# Side-chain replacements in a minibinder against a HAD-IIIA family hydrolase

Target hydrolase: MKKIKALLLDLDGTIRRPTSGKFIEDPNDQEPIEEAIKTIKIYHQEGWIIIGITYQGGVAAGHKSLKSAIEEQRKTLEIFPLLSYIYFCPDFEGNLCYGVSRENIDLIHEMHKEFLGQFRKPNCGMISAALKSFKNLSKALMVGDRLEDEEAAKNAGIHFLSADIWRFPPIDREF

Starting 68-residue minibinder: MKVRLGDVEFDLDPANYTEEVAKRFIEKLREVDPGADVDEVERQIRNLPPELAIRVMARLAERYKRSQ

Modelled complex:
Amino acid sequence: MKKIKALLLDLDGTIRRPTSGKFIEDPNDQEPIEEAIKTIKIYHQEGWIIIGITYQGGVAAGHKSLKSAIEEQRKTLEIFPLLSYIYFCPDFEGNLCYGVSRENIDLIHEMHKEFLGQFRKPNCGMISAALKSFKNLSKALMVGDRLEDEEAAKNAGIHFLSADIWRFPPIDREF
Amino acid sequence: MKVRLGDVEFDLDPANYTEEVAKRFIEKLREVDPGADVDEVERQIRNLPPELAIRVMARLAERYKRSQ
């Protein structure tokens, strides 16, 4: 069985940013961070499976609907074709987690009741659910731009790298 | 892999990676890039496997080169 390497990416401020300058509230109000695109390609070429991990506090606060948050993650999968899946938590208490692919929406909190109350970072429920989805996981790296991302990785027992250090791929082509 | 940081070239290879190589890289980074948060960089790479730590070091050297 092939050994799996999993790259777990925070989304906002790590691979994407709002086009309006504050928060992503419309699914189309997002653009990629260019250095993240380049770095994702390198990891993909080395055989890493690439997964998004995001807390959607805007749903909890009532700034956007759950449906809009799902569409937003679907749009991110369009923008980043090398991402395979996105986990998100939409509630303050960390009791809900959805998994989004191009094909399906999964109710992760129904599949992983052991993580109820733990899906919101810095708790590691989303990360742990992602790690459990692999039969032969050999490595995992969490990347994010906030302290709660690092704490979630620590709580899950995996490596962490800050987004601003992670995003600087070497230039292989000098001018 | 050969990585240049300032006037020093490092041979960053997972097979030859040691804590001393990392320490020497960090010391040079502190010297040539005083604006870098070198203590945070060191904290981040101490817990990475050699392959990932070397990638980070190469990226930091490239960031420094571009800032010149």

The target site combines a helical face (I42, Y43, E46), neighbouring W48, strand residues (L141, H159, L161, S162) and a largely nonpolar stretch from I165 to P169. The binder meets it mainly through helices 2 and 3 and their connecting loop. All structures and binding effects described here are computed estimates that await experimental testing.

## The strand surface and its borders

Trial 1 pairs Q44->F in binder helix 2 with L52->I in helix 3. Q44 lies against target L161 and I165 and hydrogen-bonds to the S162 backbone, while L52 touches target Y43, W48 and L141. The variant ranks lower. It has no reliable binding orientation; the loss of glutamine's hydrogen-bonding amide is one possible cause.

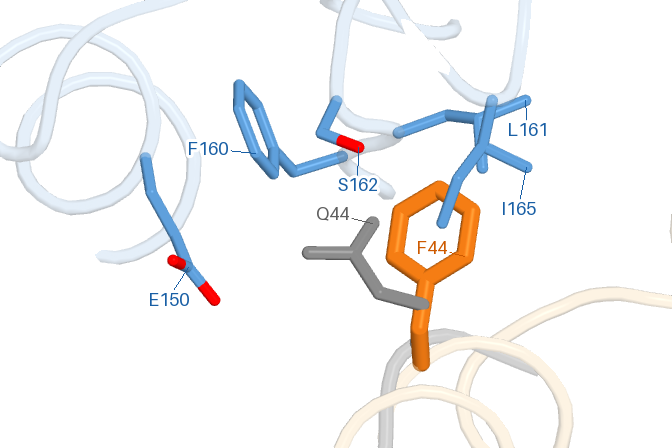
Q44->F overlaid on the earlier pose, with the old side chain gray, the new one orange, and target residues including L161, S162 and I165 blue. The close-ups each come from a single predicted structure, whose polar contacts are dashed; the discussion ignores those that don't recur across predictions.

Trial 2 makes V56->Y in helix 3, where valine contacts target L161 and I165. The replacement is predicted to destabilize the complex. The binder's placement becomes uncertain, perhaps because tyrosine is too large for this nonpolar space.

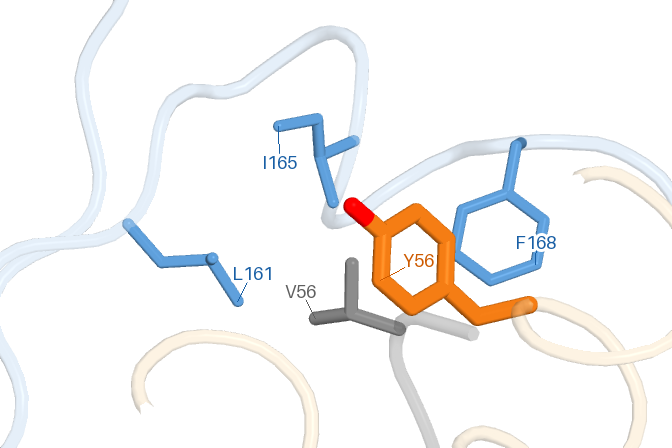
V56->Y beside target L161, I165 and F168.

Trial 3 applies Q44->N and L52->R, changing the binder's partners for target S162 and W48, respectively. A weaker binder is expected. No dependable arrangement emerges, but asparagine may fall short of S162, and arginine would bring charge into a hydrophobic patch.

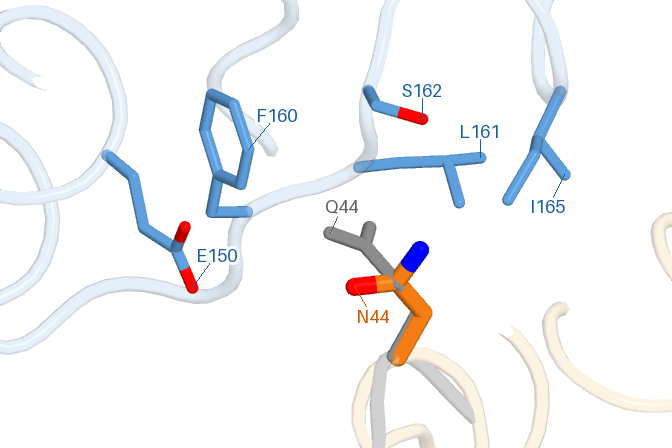
Q44->N on the earlier pose, near target L161, S162 and I165.

Trial 4 combines Q44->M, again at the target S162 contact, with K65->Y at a helix 3 position lacking a steady partner. The pair ranks lower. Its contacts are unresolved; methionine is about as long as glutamine but cannot donate the same hydrogen bond, which may matter.

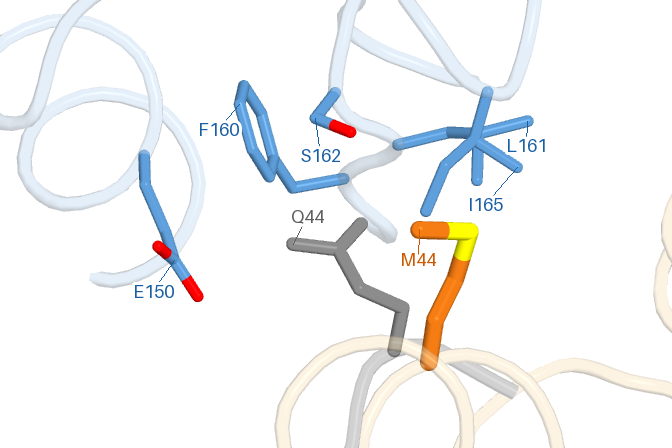
Q44->M on the earlier pose, near target L161, S162 and I165.

Trial 5 introduces V41->L and N47->S in helix 2. V41 only grazes target I165, and N47 makes a backbone hydrogen bond with target H159. Together they are predicted to destabilize the complex. The binder cannot be placed reliably, and the old contacts offer no clear explanation.

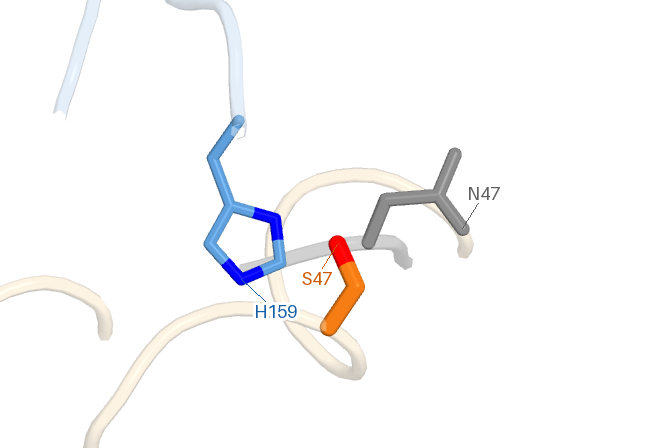
N47->S beside target H159.

Trial 6 joins L48->V in the loop with R59->V in helix 3. L48 brushes the target strands, while R59 lies along target F168 to P170 and hydrogen-bonds to the W166 and F168 backbones. This design ranks lower. Its orientation is unsettled, possibly because valine lacks arginine's reach and hydrogen-bond donors.

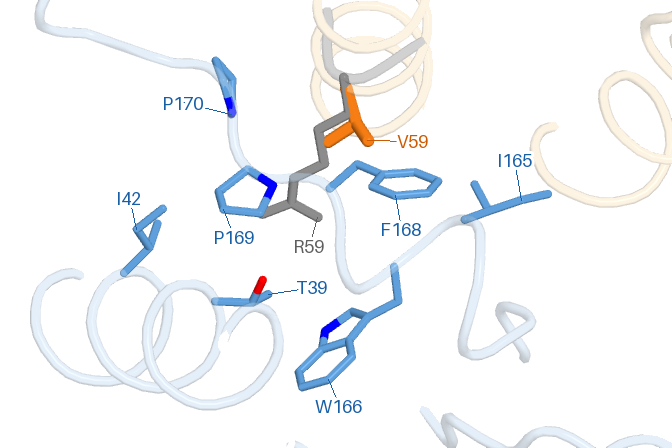
R59->V on the earlier pose, near target W166, F168 and P169.

Trial 7 tests Q44->L with L48->I, altering the binder's hydrogen-bonding partner for target S162 and its light contact around H159. The expected result is a weaker binder. No trustworthy contacts are available, although the missing amide is again a plausible cause.

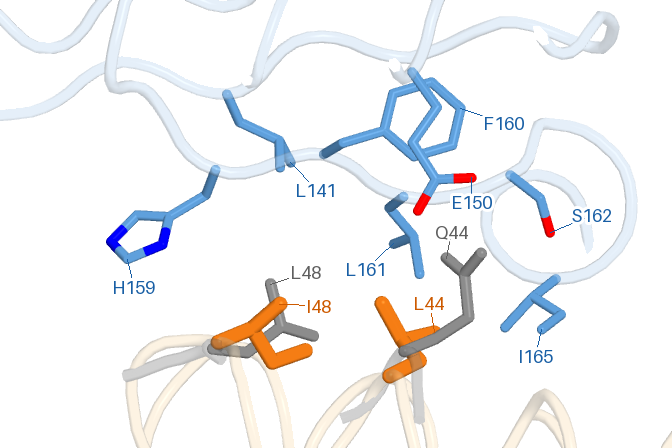
Q44->L and L48->I on the earlier pose, near target H159, L161 and S162.

Trial 8 makes L52->F alone, at the leucine resting against target Y43, W48 and L141. It ranks lower. The complex is poorly defined, suggesting that a rigid ring fits this patch badly despite being hydrophobic.

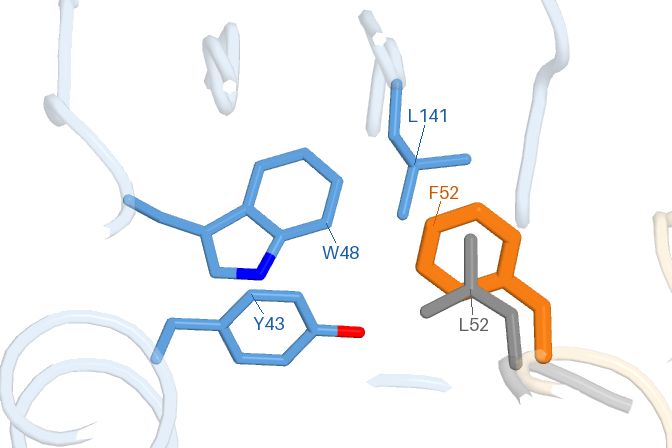
L52->F beside target Y43, W48 and L141.

Trial 9 brings Q44->W and N47->L to the helix 2 residues that hydrogen-bond with target S162 and H159. The prediction is a less stable complex. Placement is uncertain, and either added bulk or lost polarity could be responsible. The starting sequence remains the working design.

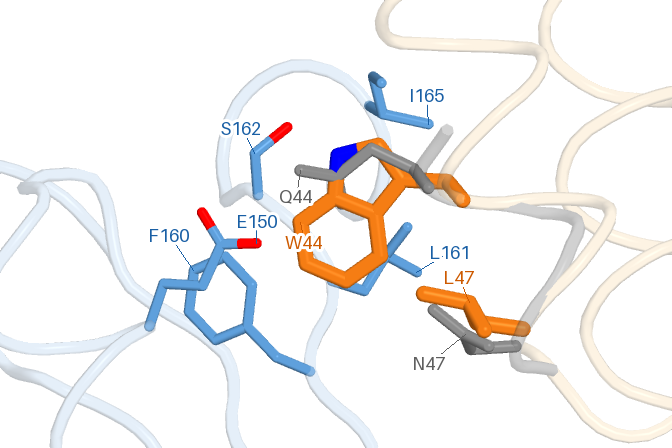
The Q44->W, N47->L variant on the earlier pose, near target L161, S162 and I165.

## The helical face and the target's F168 loop

Trial 10 combines V41->I in helix 2 with R55->M in helix 3. V41 scarcely reaches target I165; R55 touches and hydrogen-bonds to target Y43 and forms a salt bridge with E46. The variant ranks far higher and becomes the working design.

I41 now contacts target I165 and F168, and M55 settles among target I42, Y43, E46 and W48. The binder shifts: its Q44 gains a further hydrogen bond to target S162, and its E51 forms a salt bridge with target K5 and touches K139. Losses include the salt bridge from binder R43 to target E150 and the contact of binder V56 with target I165. Better hydrophobic packing probably outweighs the lost charge pairs, though neither replacement can be credited alone.

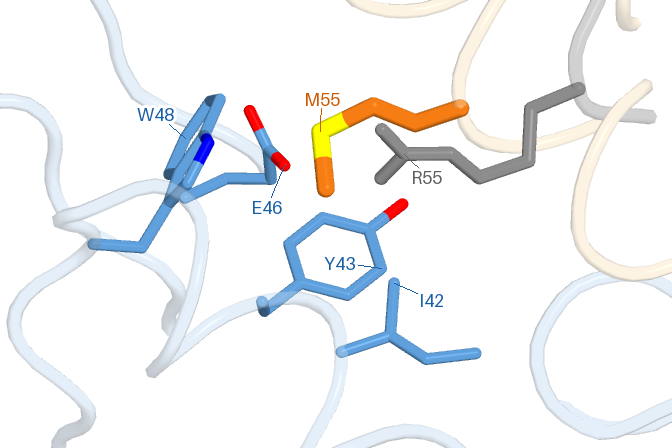
R55->M among target I42, Y43, E46 and W48.

Trial 11 makes R59->Y. In the shifted complex, this arginine forms a salt bridge with target E35, touches I42, and hydrogen-bonds to T39 and the R167 and F168 backbones. A much weaker binder is expected. No reliable orientation remains, probably because tyrosine, like valine, cannot sustain this charged, polar network.

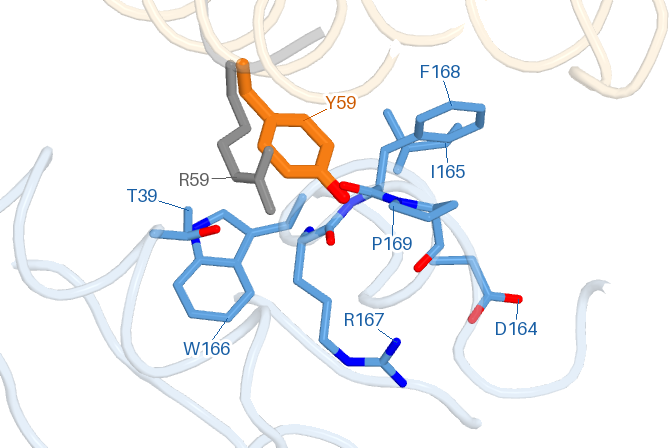
R59->Y on the earlier pose, near target T39, R167 and F168.

Trial 12 makes R63->V in helix 3, where arginine lies against target F168 and P169. The replacement is predicted to stabilize the complex and is carried forward. Valine keeps those partners and adds target F175, which binder Y64 also reaches. Binder R66 gains a salt bridge with target E35, while binder R59 loses its T39 packing and R167 hydrogen bond. An uncharged side chain likely suits this nonpolar surface better.

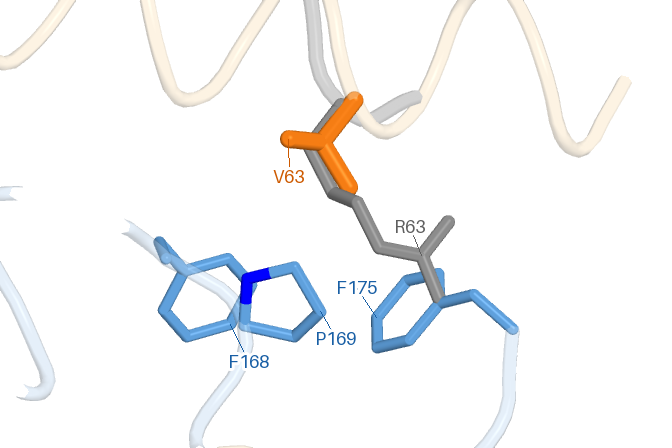
R63->V beside target F168, P169 and F175.

## The hydrophobic centre and its rim

Trial 13 pairs G35->K, at a binder loop residue that skims target R173, with V56->L, whose valine touches target L161. The pair ranks far lower. K35 remains marginal, whereas L56 adds target I165; other contacts form nearby, but binder Y64 loses target F168. These changes do not readily explain the drop, although crowding at position 56 would also fit the tyrosine result.

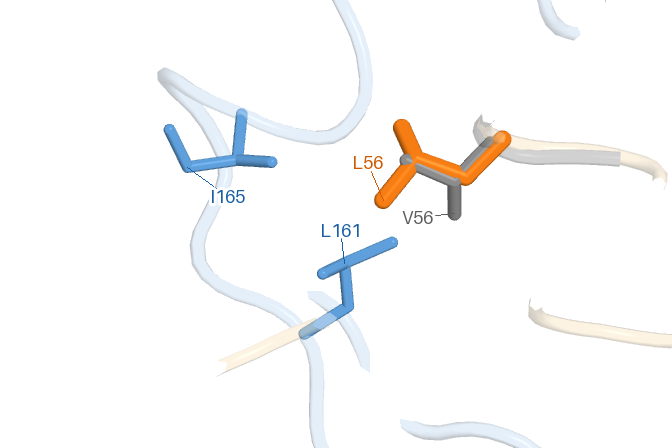
V56->L beside target L161 and I165.

Trial 14 introduces I41->T and M55->Q. The isoleucine covers target I165 and F168, and the methionine sits among target I42, Y43, E46 and W48. The combination is predicted to destabilize the complex greatly. The binder loses its defined placement, plausibly because polar groups are costly to bury on these surfaces.

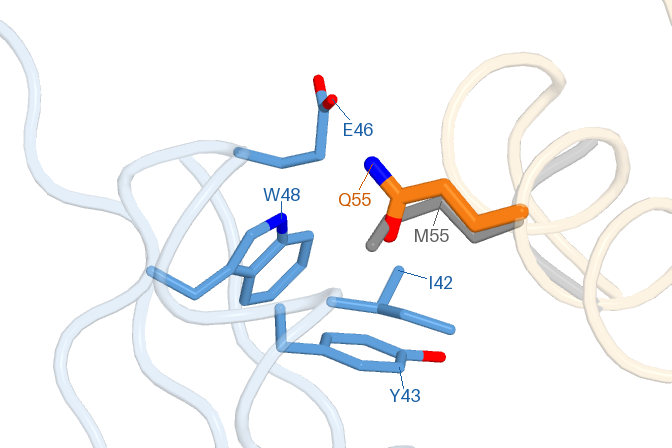
M55->Q on the earlier pose, near target I42, Y43, E46 and W48.

Trial 15 combines L52->M and V63->Y. L52 contacts target W48, L141 and H159, and V63 contacts target F168, P169 and F175. A stronger binder is expected, and both replacements enter the working design. M52 keeps leucine's partners and adds target K139. Y63 retains F168 and P169, though it and binder Y64 no longer reach F175. Binder M1 now touches target E46, and binder R59 regains its T39 packing. Methionine's flexible reach or tyrosine's aromatic face may help, but their effects are not separated.

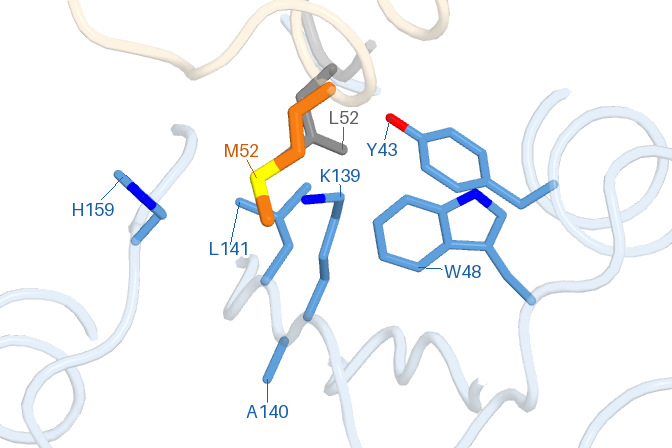
L52->M among target W48, K139, L141 and H159.

Trial 16 applies E40->R in helix 2 and L60->I in helix 3. E40 lightly brushes target I165, and L60 rests on target F168. The ranking is essentially unchanged, so the working design stays. R40 contacts I165 and forms a salt bridge with target D164, while I60 keeps F168. The new charge pair may merely repay the cost of displacing water.

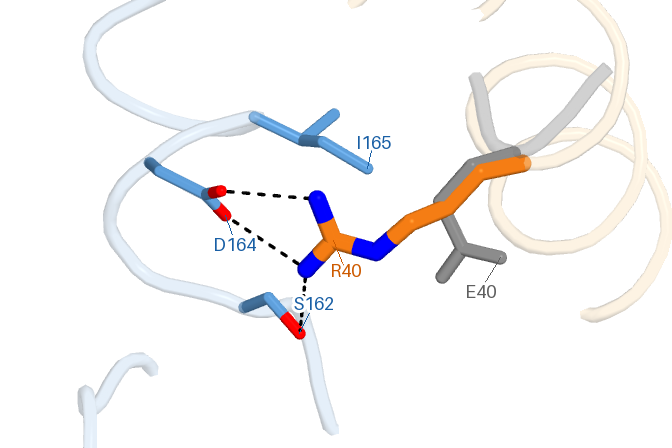
E40->R near target S162, D164 and I165.

## The resulting interface

The best design carries V41->I, L52->M, R55->M and R63->Y, the last by way of valine. It ranks far higher than the start, and its interface is predicted with confidence.

Final sequence: MKVRLGDVEFDLDPANYTEEVAKRFIEKLREVDPGADVDEIERQIRNLPPEMAIMVMARLAEYYKRSQ

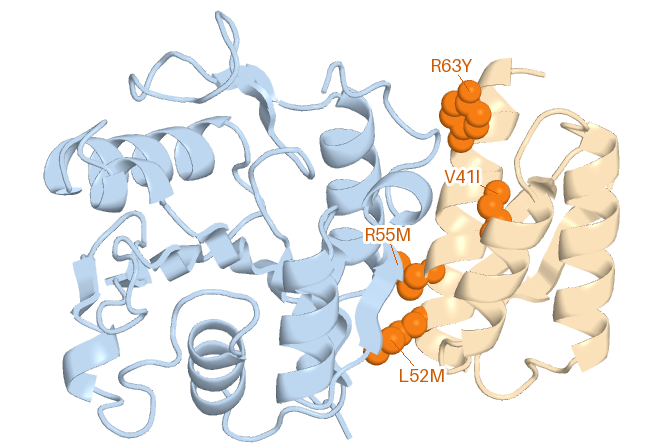
The final complex, with the target pale blue, the binder pale orange, and side chains that differ from the start as orange spheres.

The predictions favor a closely fitted hydrophobic centre: binder isoleucine 41 against target I165 and F168, flexible methionines 52 and 55 around target W48, and a small valine 56 on target L161. At binder position 63, they favor valine or tyrosine over arginine against target F168 and P169. They also favor keeping the binder's polar anchors, Q44 for target S162 and R59 for target E35, T39 and the F168 backbone, with binder E51 and R66 supplying salt bridges at the rim.

Single replacements argue against aromatic rings at binder positions 52, 56 and 59. Paired replacements suggest, less directly, avoiding changes to Q44, polar groups at 41 and 55, charge at 52 and leucine at 56. Throughout, the predictions appear to favor matching size and polarity over simply adding contacts.